The target is a nucleotidyltransferase domain-containing protein from Actinomycetes.

Target sequence: MTGILSEAEITRIVGRIARLTDPDSVLIFGSYAKGRAEIRSDLDLLVVMPNGPLRWRPCDLEPLTSGSIIPVDVHIVTSEELTEYGAVRHHFLHSVLTTARTAYRRT

Starting nanobody, numbered sequentially along the chain: QVQLVESGGGLVRTGGSLRLSCAASGSLGSLNYMKWYRQAPGLQREWIATIVTSDDPHYASSVEGRFTGSRENEETVYLYLNNLEPEDTAVYYCEVFDVKRVVEYWGQGTQVTVSS

Predicted complex (target, then binder):
Amino acid sequence: MTGILSEAEITRIVGRIARLTDPDSVLIFGSYAKGRAEIRSDLDLLVVMPNGPLRWRPCDLEPLTSGSIIPVDVHIVTSEELTEYGAVRHHFLHSVLTTARTAYRRT
Amino acid sequence: QVQLVESGGGLVRTGGSLRLSCAASGSLGSLNYMKWYRQAPGLQREWIATIVTSDDPHYASSVEGRFTGSRENEETVYLYLNNLEPEDTAVYYCEVFDVKRVVEYWGQGTQVTVSS
Repeated sequence: MTGILSEAEITRIVGRIARLTDPDSVLIFGSYAKGRAEIRSDLDLLVVMPNGPLRWRPCDLEPLTSGSIIPVDVHIVTSEELTEYGAVRHHFLHSVLTTARTAYRRT
Repeated sequence: QVQLVESGGGLVRTGGSLRLSCAASGSLGSLNYMKWYRQAPGLQREWIATIVTSDDPHYASSVEGRFTGSRENEETVYLYLNNLEPEDTAVYYCEVFDVKRVVEYWGQGTQVTVSS
């Protein structure tokens, strides 16, 4: 419906991001991951890159998401950061993992 | 490989209680998130709870105060469903996200039916 992304639209957005950045995975979290997205809810994405220096900032991905009818909120971390800080109860990454689902995973 | 098996579903009257369990077979990584979802007919699957440890449960607002999760050990979680309403009728799924492996495992689901 207007204001809510379909799974197909999400797959296309995530696919563009994955092709550019070649990540280990892309996770969805927040309302879309909970199955409770409302009209104009943001799409929340976590791009999980291989360990090492990050070459991408969220702003670098804006051209890939700017055509969306709703805001796409992109976060970028390394796999090491995810595992290290995911275990920390009050850390943002812990909260991401409580609802996250996989939208893309490197084969 | 990890397989998840849910159990404990059934038919219960409004106001009743059930205990669901989810048991993993196989090795999970040390950082994993065991979660409960449900899917009612014609609706999208929805997240209802994540049990990292018994001291760190997270619930969807729709079930908070009525459902309680606990984690017996690394392989087994429970979900206690109290004060059930007909709107809680759904197939309940257990899922675990193994963070280091970047993999999700899903159970087959267990049916919960709440009659008026």

All structures here are computed, as is every judgement that an edit strengthens, weakens or preserves binding; nothing was measured.

The first candidate has lysine in place of Leu31 in CDR1, with serine in place of Thr50 and asparagine in place of Asp55 in CDR2. Leu31 packs against target Thr83 and Ala87, Thr50 packs and hydrogen-bonds at target Thr98, and the backbone of Asp55 bonds to target Arg89. Together, these edits are predicted to be very detrimental to binding. Serine keeps threonine's contacts, but lysine exchanges packing for a backbone hydrogen bond at target Thr83, and asparagine only grazes target Arg89. Lost packing may contribute, and the starting nanobody remains the working design.

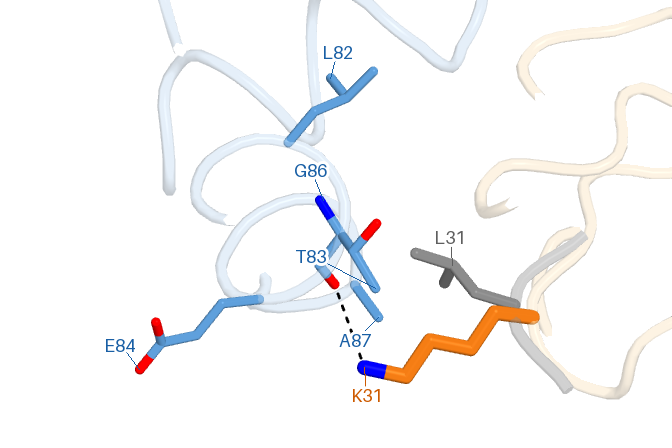
Lysine in place of Leu31 near target Thr83 and Ala87, with the old side chain gray, the new one orange and target residues blue. Here and below, any dashes link polar atoms that lie close in one sampled model; the text follows the consensus of the predictions, so the two can differ.

The next candidate has glycine in place of Leu31, glutamine in place of Tyr33 and proline in place of Asp55. Tyr33, in CDR1, lies against target His94, Leu97 and Thr98 and hydrogen-bonds to His94 and the Gly86 backbone. In the prediction, this binder falls far short of the working design. No reliable pose emerges, though removing both leucine and an aromatic ring plausibly strips away much of CDR1's packing.

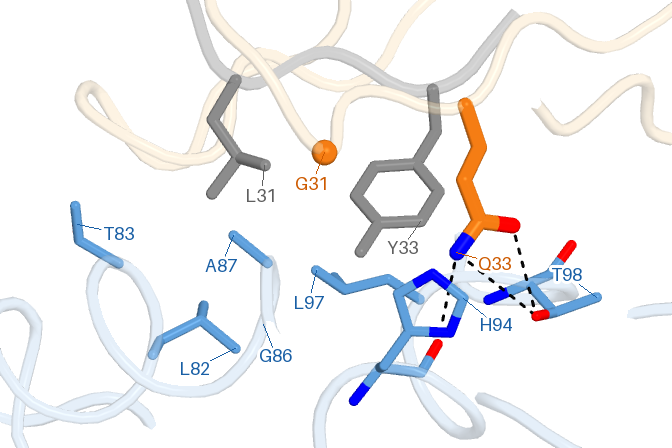
Glutamine in place of Tyr33 and glycine in place of Leu31, near target Ala87, His94 and Leu97.

Glutamine in place of Tyr33 now comes with glutamate in place of Leu31 and proline in place of Lys100, a CDR3 residue resting on target Thr83. With these edits, the binder is expected to bind much more weakly. Its placement is uncertain. Flexible polar side chains may be poor substitutes for the CDR1 packing, and proline could also distort CDR3.

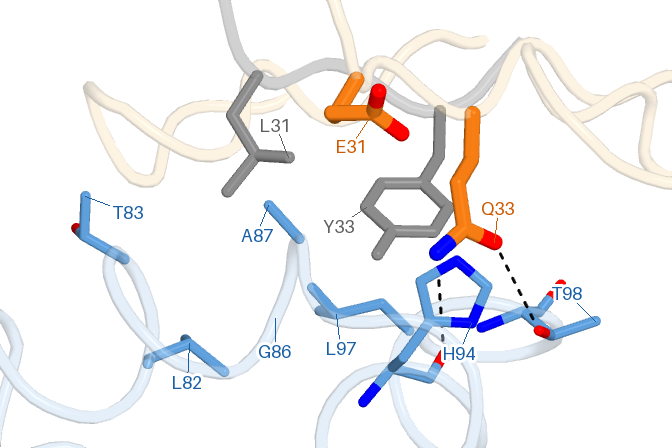
Glutamine in place of Tyr33 and glutamate in place of Leu31, near target Thr83, Ala87 and His94.

Another candidate carries tyrosine in place of Thr50 and, in CDR3, tryptophan in place of Phe97 and tyrosine in place of Val99. Phe97 touches target Leu27 and Leu97, while Val99 touches target Leu82 and Leu97. The computed verdict is a large loss. No convincing complex forms, perhaps because enlarging all three side chains overfills the interface.

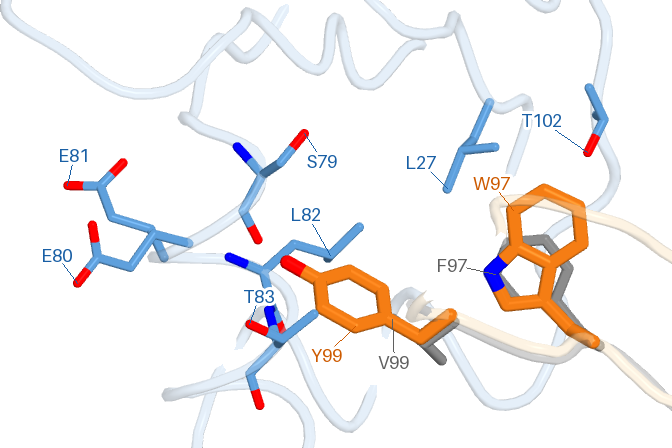
Tyrosine in place of Val99 and tryptophan in place of Phe97, laid onto the earlier pose near target Leu27, Leu82 and Thr83.

Phenylalanine in place of Asp56 alters a CDR2 residue that forms a salt bridge with target Arg89 and a hydrogen bond with target His94. Against the working design, this variant is predicted to be the weaker binder. The ring packs on the arginine but makes neither polar interaction, and here that packing seems insufficient compensation.

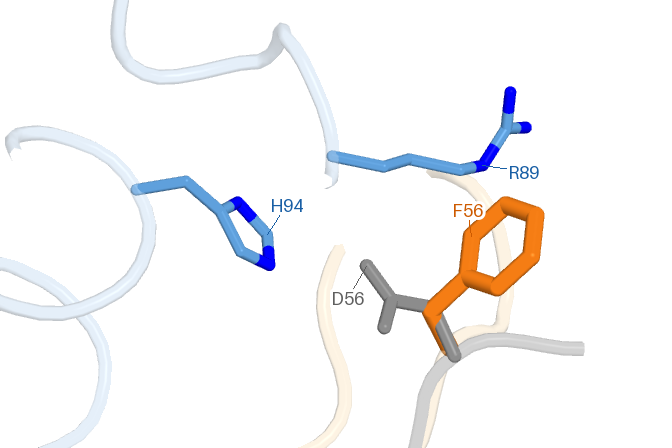
Phenylalanine in place of Asp56, beside target Arg89 and His94.

Phenylalanine in place of Glu104 changes a CDR3 residue that packs along target Arg101 and Thr102 and hydrogen-bonds to the threonine's side chain and backbone. This edit is predicted to harm binding severely. The ring reaches target Leu27 and Leu97, and binder Tyr37 gains backbone contacts, but the salt bridges from binder Glu46 and Asp56 disappear. Glutamate probably anchors the binder on the target's strand, so that replacing it shifts the wider interface.

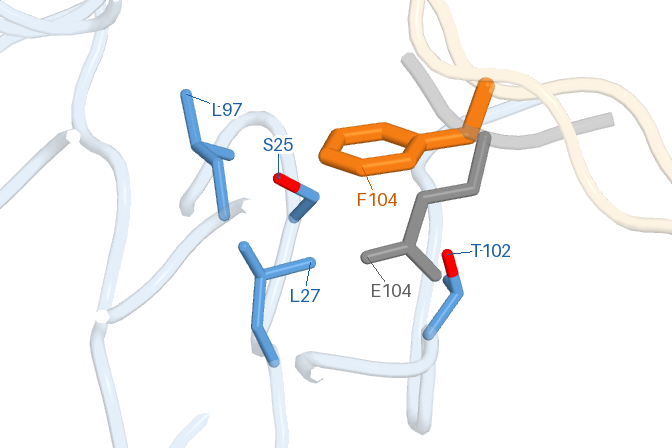
Phenylalanine in place of Glu104, with the old binder laid onto the new pose, near target Leu27, Leu97 and Thr102.

The next candidate combines tyrosine in place of Leu31, phenylalanine in place of Tyr33 and glutamate in place of Val103. The CDR1 pair lies along the target's helices, while Val103, in CDR3, has no stable contact. This binder outperforms the working design in the prediction. Tyr31 packs on target Ala87 and His94 and takes over the hydrogen bond to the histidine, Phe33 retains the ring packing, and Glu103 forms a salt bridge with target Arg105. Either the rearranged aromatic pair or the new charge could explain the gain. All three edits enter the working design.

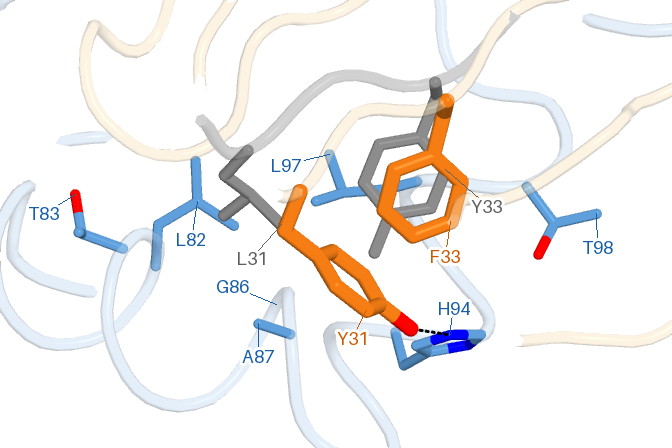
Phenylalanine in place of Tyr33 and tyrosine in place of Leu31, near target Ala87, His94, Leu97 and Thr98.

Serine in place of Phe33 removes the ring lying on target His94, Leu97 and Thr98. With this edit, the binder is expected to bind far less well. It has no dependable pose. Since nothing else changes, the result suggests that a small polar side chain cannot cover this central patch.

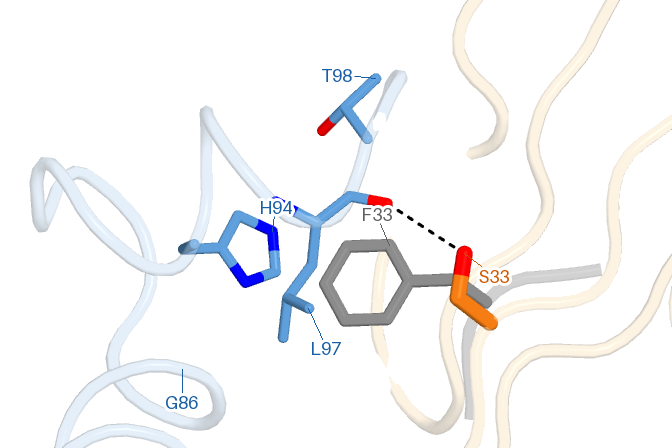
Serine in place of Phe33, near target His94, Leu97 and Thr98.

Another candidate has glutamine in place of each of Thr50, His58 and Glu103. The first two contact target Thr98 from CDR2, and the third pairs with target Arg105. The computed verdict is a loss. Gln50 still packs but loses the hydrogen bond to the target backbone, while Gln58 and Gln103 barely reach their partners. The missing polar interactions are a likely cause, although their shares cannot be separated.

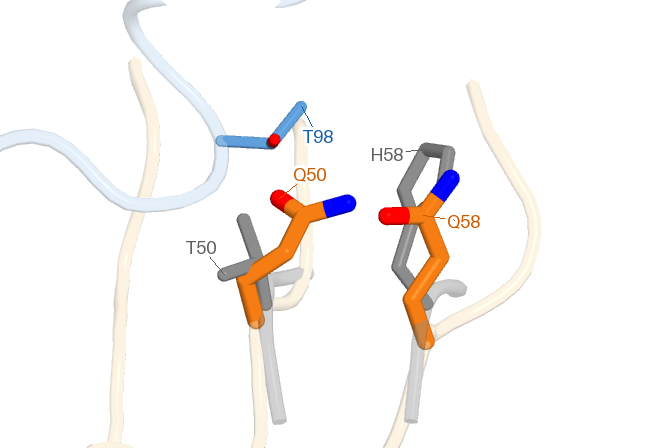
Glutamine in place of both Thr50 and His58, beside target Thr98.

Leucine in place of Tyr31 comes with lysine in place of Thr50 and valine in place of Phe97. The old residues contact target Ala87 and His94, Thr98, and Leu97, respectively. This variant is predicted to be much weaker than the working design. It cannot be placed with confidence. Leucine served in the starting nanobody, but with Phe33 beside it, neither position offers a hydroxyl to target His94; the other edits may add to the damage.

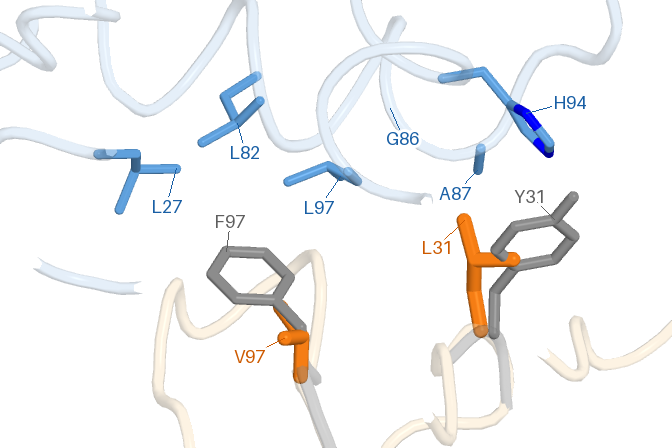
Leucine in place of Tyr31 and valine in place of Phe97, laid onto the earlier pose near target Ala87, His94 and Leu97.

The next candidate has threonine in place of Asp55, glutamine in place of Asp56 and serine in place of Val99. In the working design, Asp55 now holds the salt bridge to target Arg89 and bonds to His94, while Asp56 only brushes that arginine. Val99 packs on target Thr83 and Gly86. These edits are predicted to be strongly detrimental. Thr55 keeps only packing, Gln56 has no steady contact, and Ser99 retains just the backbone hydrogen bond to target Thr83. Losing charge pairing and nonpolar contact together may explain the drop.

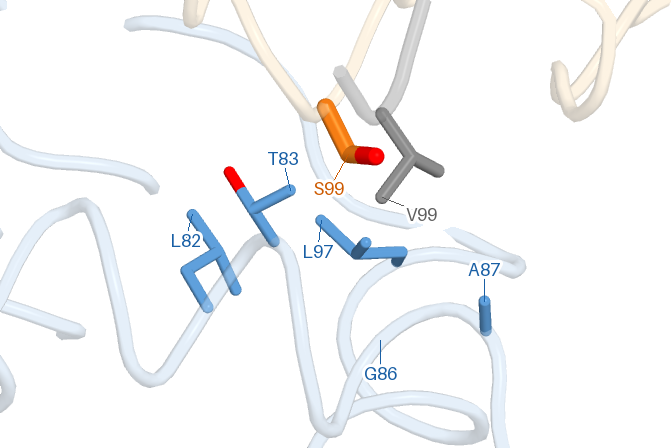
Serine in place of Val99, near target Thr83 and Gly86.

Leucine in place of His58 changes a side chain that rests on target Thr98. The binder performs about like the working design in the prediction. Leucine hardly touches the threonine, which suggests that this contact contributes little. The edit is not carried forward.

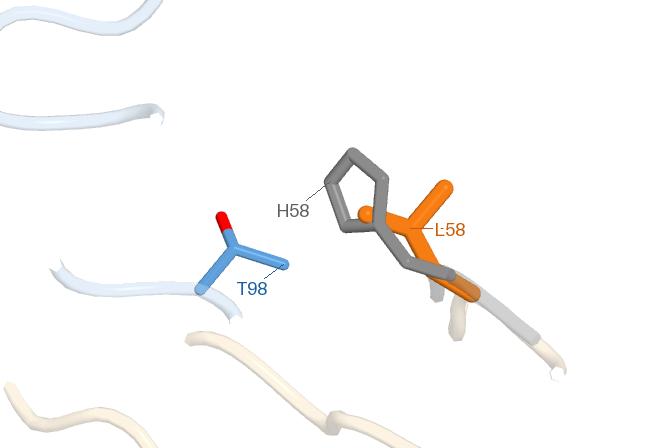
Leucine in place of His58, beside target Thr98.

Leucine in place of Phe97 alters the binder's CDR3 contact with the target's Leu97. With this edit, binding is expected to be much weaker. The new side chain still touches that leucine, but binder Glu104 loses a hydrogen bond to target Thr102, and binder Val99 leaves target Gly86. The ring may help position CDR3, a role that hydrophobicity alone does not fill.

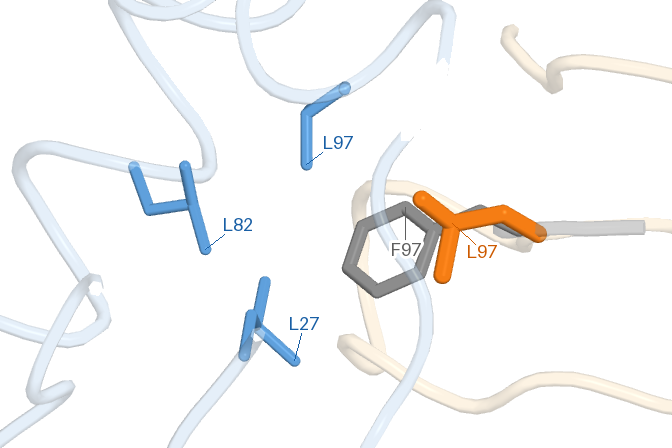
Leucine in place of Phe97, near target Leu27, Leu82 and Leu97.

Another candidate carries tyrosine in place of Asp55, threonine in place of Asp56 and arginine in place of Lys100. Asp55 engages target Arg89 and His94, whereas Asp56 and Lys100 only skim the target. The computed verdict is a loss. Neither new CDR2 residue holds a steady contact, and Arg100 stays marginal at target Thr83. The likely cost is giving up the interactions of Asp55 with nothing in return.

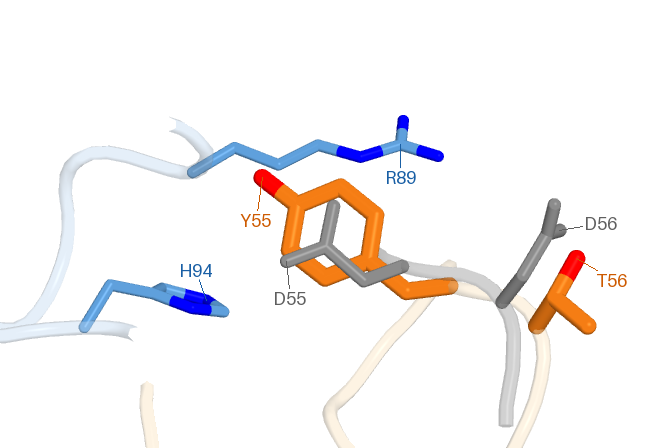
Tyrosine in place of Asp55 and threonine in place of Asp56, near target Arg89 and His94.

Arginine in place of Lys35 comes with asparagine in place of Asp55 and leucine in place of Asp56, the pair facing target Arg89. Lys35, in CDR1, hydrogen-bonds to the backbone of target Leu97 and Ala100. This variant is predicted to bind about as well as the working design. Arginine keeps those bonds and adds the backbone of target Thr98, while Leu56 packs on target Arg89 and His94. These contacts may offset the lost salt bridge and the departure of binder Tyr31 from target His94. The working design stays unchanged.

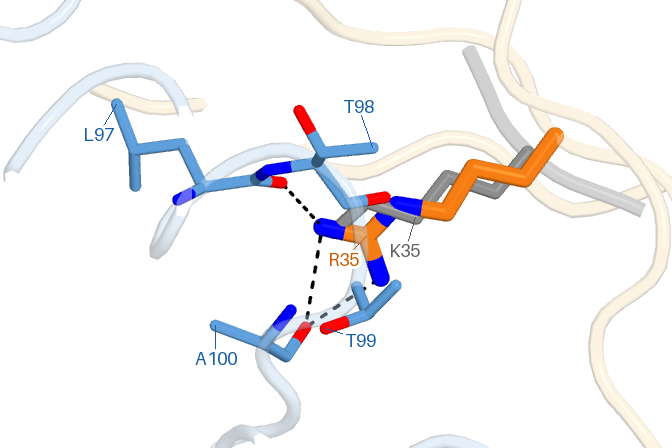
Arginine in place of Lys35, beside target Leu97, Thr98, Thr99 and Ala100.

The next candidate has tyrosine in place of Phe33, histidine in place of Lys35 and glycine in place of Phe97. All three old residues contact target Leu97, the rings by packing and the lysine through the target's backbone. The combination is predicted to be very detrimental. No trustworthy pose results. Histidine may be too short to reach the backbone oxygens, and glycine removes the CDR3 ring entirely, but no single edit can be blamed.

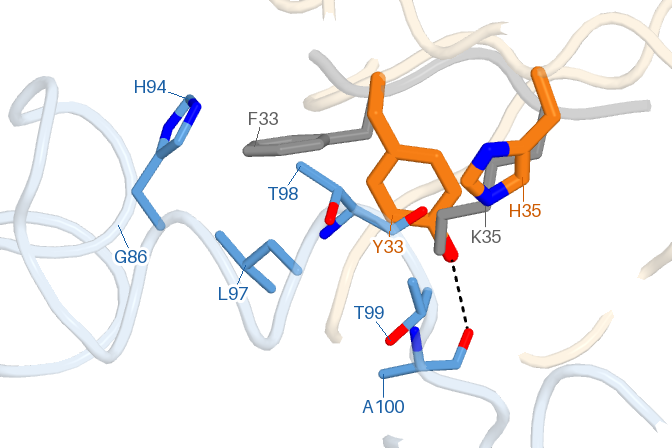
Histidine in place of Lys35 and tyrosine in place of Phe33, near target His94, Leu97 and Ala100.

Leucine in place of Val102 lengthens a CDR3 side chain that only just reaches target Ser79, Leu82 and Thr83. In the prediction, this binder outperforms the working design. Leucine packs on target Ser79 and Leu82, and its backbone hydrogen-bonds to target Arg105. The extra reach probably fills space that valine left open. Binder Glu103 loses its salt bridge, so that pairing appears dispensable here. The edit joins the working design.

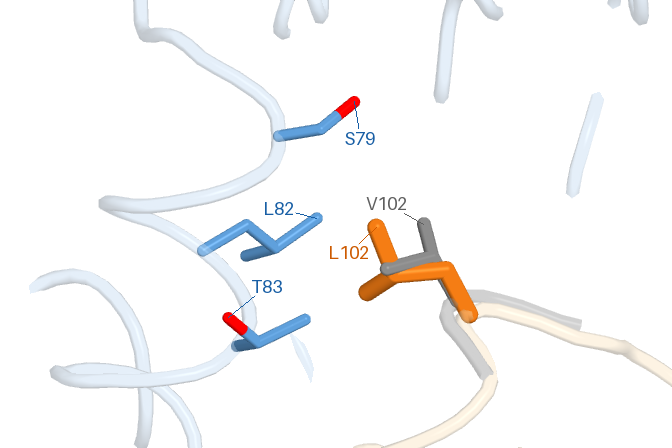
Leucine in place of Val102, near target Ser79, Leu82 and Thr83.

Tyrosine in place of Phe33 restores the starting hydroxyl to the ring on target His94, Leu97 and Thr98. With this edit, the binder is expected to bind far more weakly. Tyr33 regains its hydrogen bonds to target Gly86 and His94, but binder Tyr31 loses both its packing and its bond at the histidine. Because Tyr33 was accommodated beside Leu31, the likely problem is two tyrosines competing for the same site.

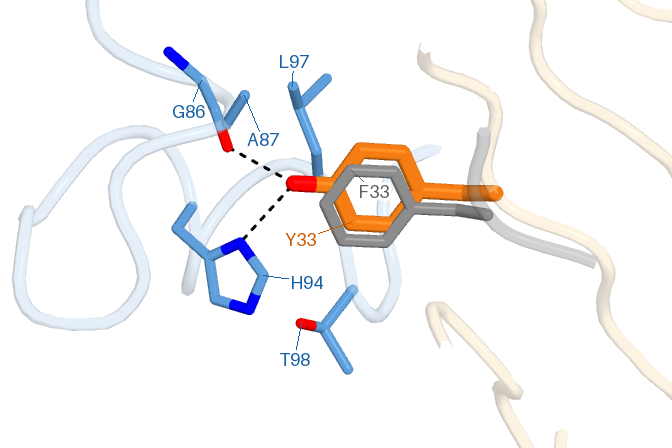
Tyrosine in place of Phe33, near target Gly86, His94, Leu97 and Thr98.

Another candidate has glycine in place of Ser54, arginine in place of Val99 and leucine in place of Glu104. Ser54, in CDR2, brushes target Arg89, Val99 packs on target Thr83 and Gly86, and Glu104 bonds to target Thr102. The computed verdict is a large loss. The complex is too uncertain to read contacts from, but arginine may crowd the helix, and leucine cannot make glutamate's side-chain hydrogen bonds.

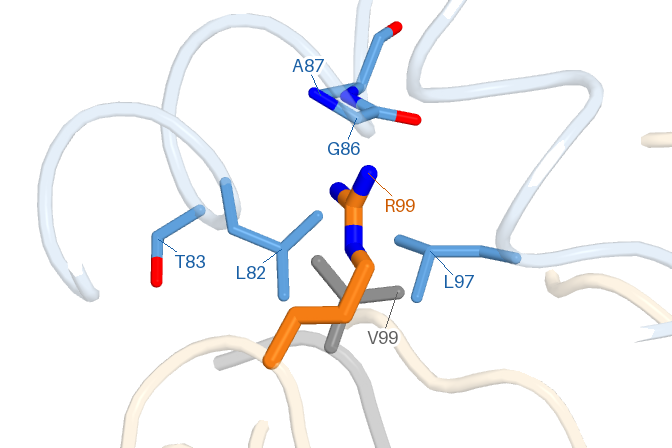
Arginine in place of Val99, near target Leu82, Thr83 and Gly86.

The best design overall carries Tyr31, Phe33, Leu102 and Glu103. It is predicted to bind better than the starting nanobody, with a confidently modelled interface.

Final sequence: QVQLVESGGGLVRTGGSLRLSCAASGSLGSYNFMKWYRQAPGLQREWIATIVTSDDPHYASSVEGRFTGSRENEETVYLYLNNLEPEDTAVYYCEVFDVKRLEEYWGQGTQVTVSS

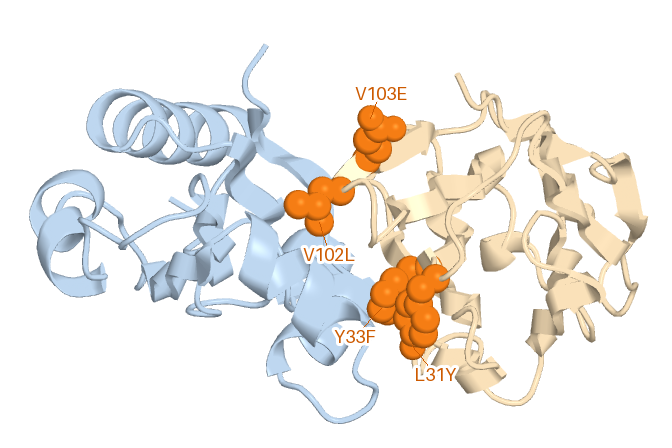
The whole final complex, with the target pale blue, the binder pale orange and side chains that differ from the start as orange spheres.

For this target, the predictions favor aromatic packing around its His94, Leu97 and Thr98. That means tyrosine at binder position 31 paired with phenylalanine at 33, and phenylalanine at 97. They also favor leucine at 102 to reach target Ser79 and Leu82. Compact Val99 and Thr50 are worth keeping, though they were only changed alongside other residues.

The favored polar anchors are Glu104 at target Thr102 and a long, basic side chain at binder position 35 for the target's backbone oxygens. In the framework, Glu46 pairs with target Arg36 and Trp47 packs on target Lys34 and Thr99, although neither was varied. Binder position 58 tolerates leucine, and the acidic pair at 55 and 56 seems replaceable only when other contacts compensate. The predictions argue against losing the ring at 33 or 97, placing tyrosines at both 31 and 33, or putting a hydrophobic side chain at 104.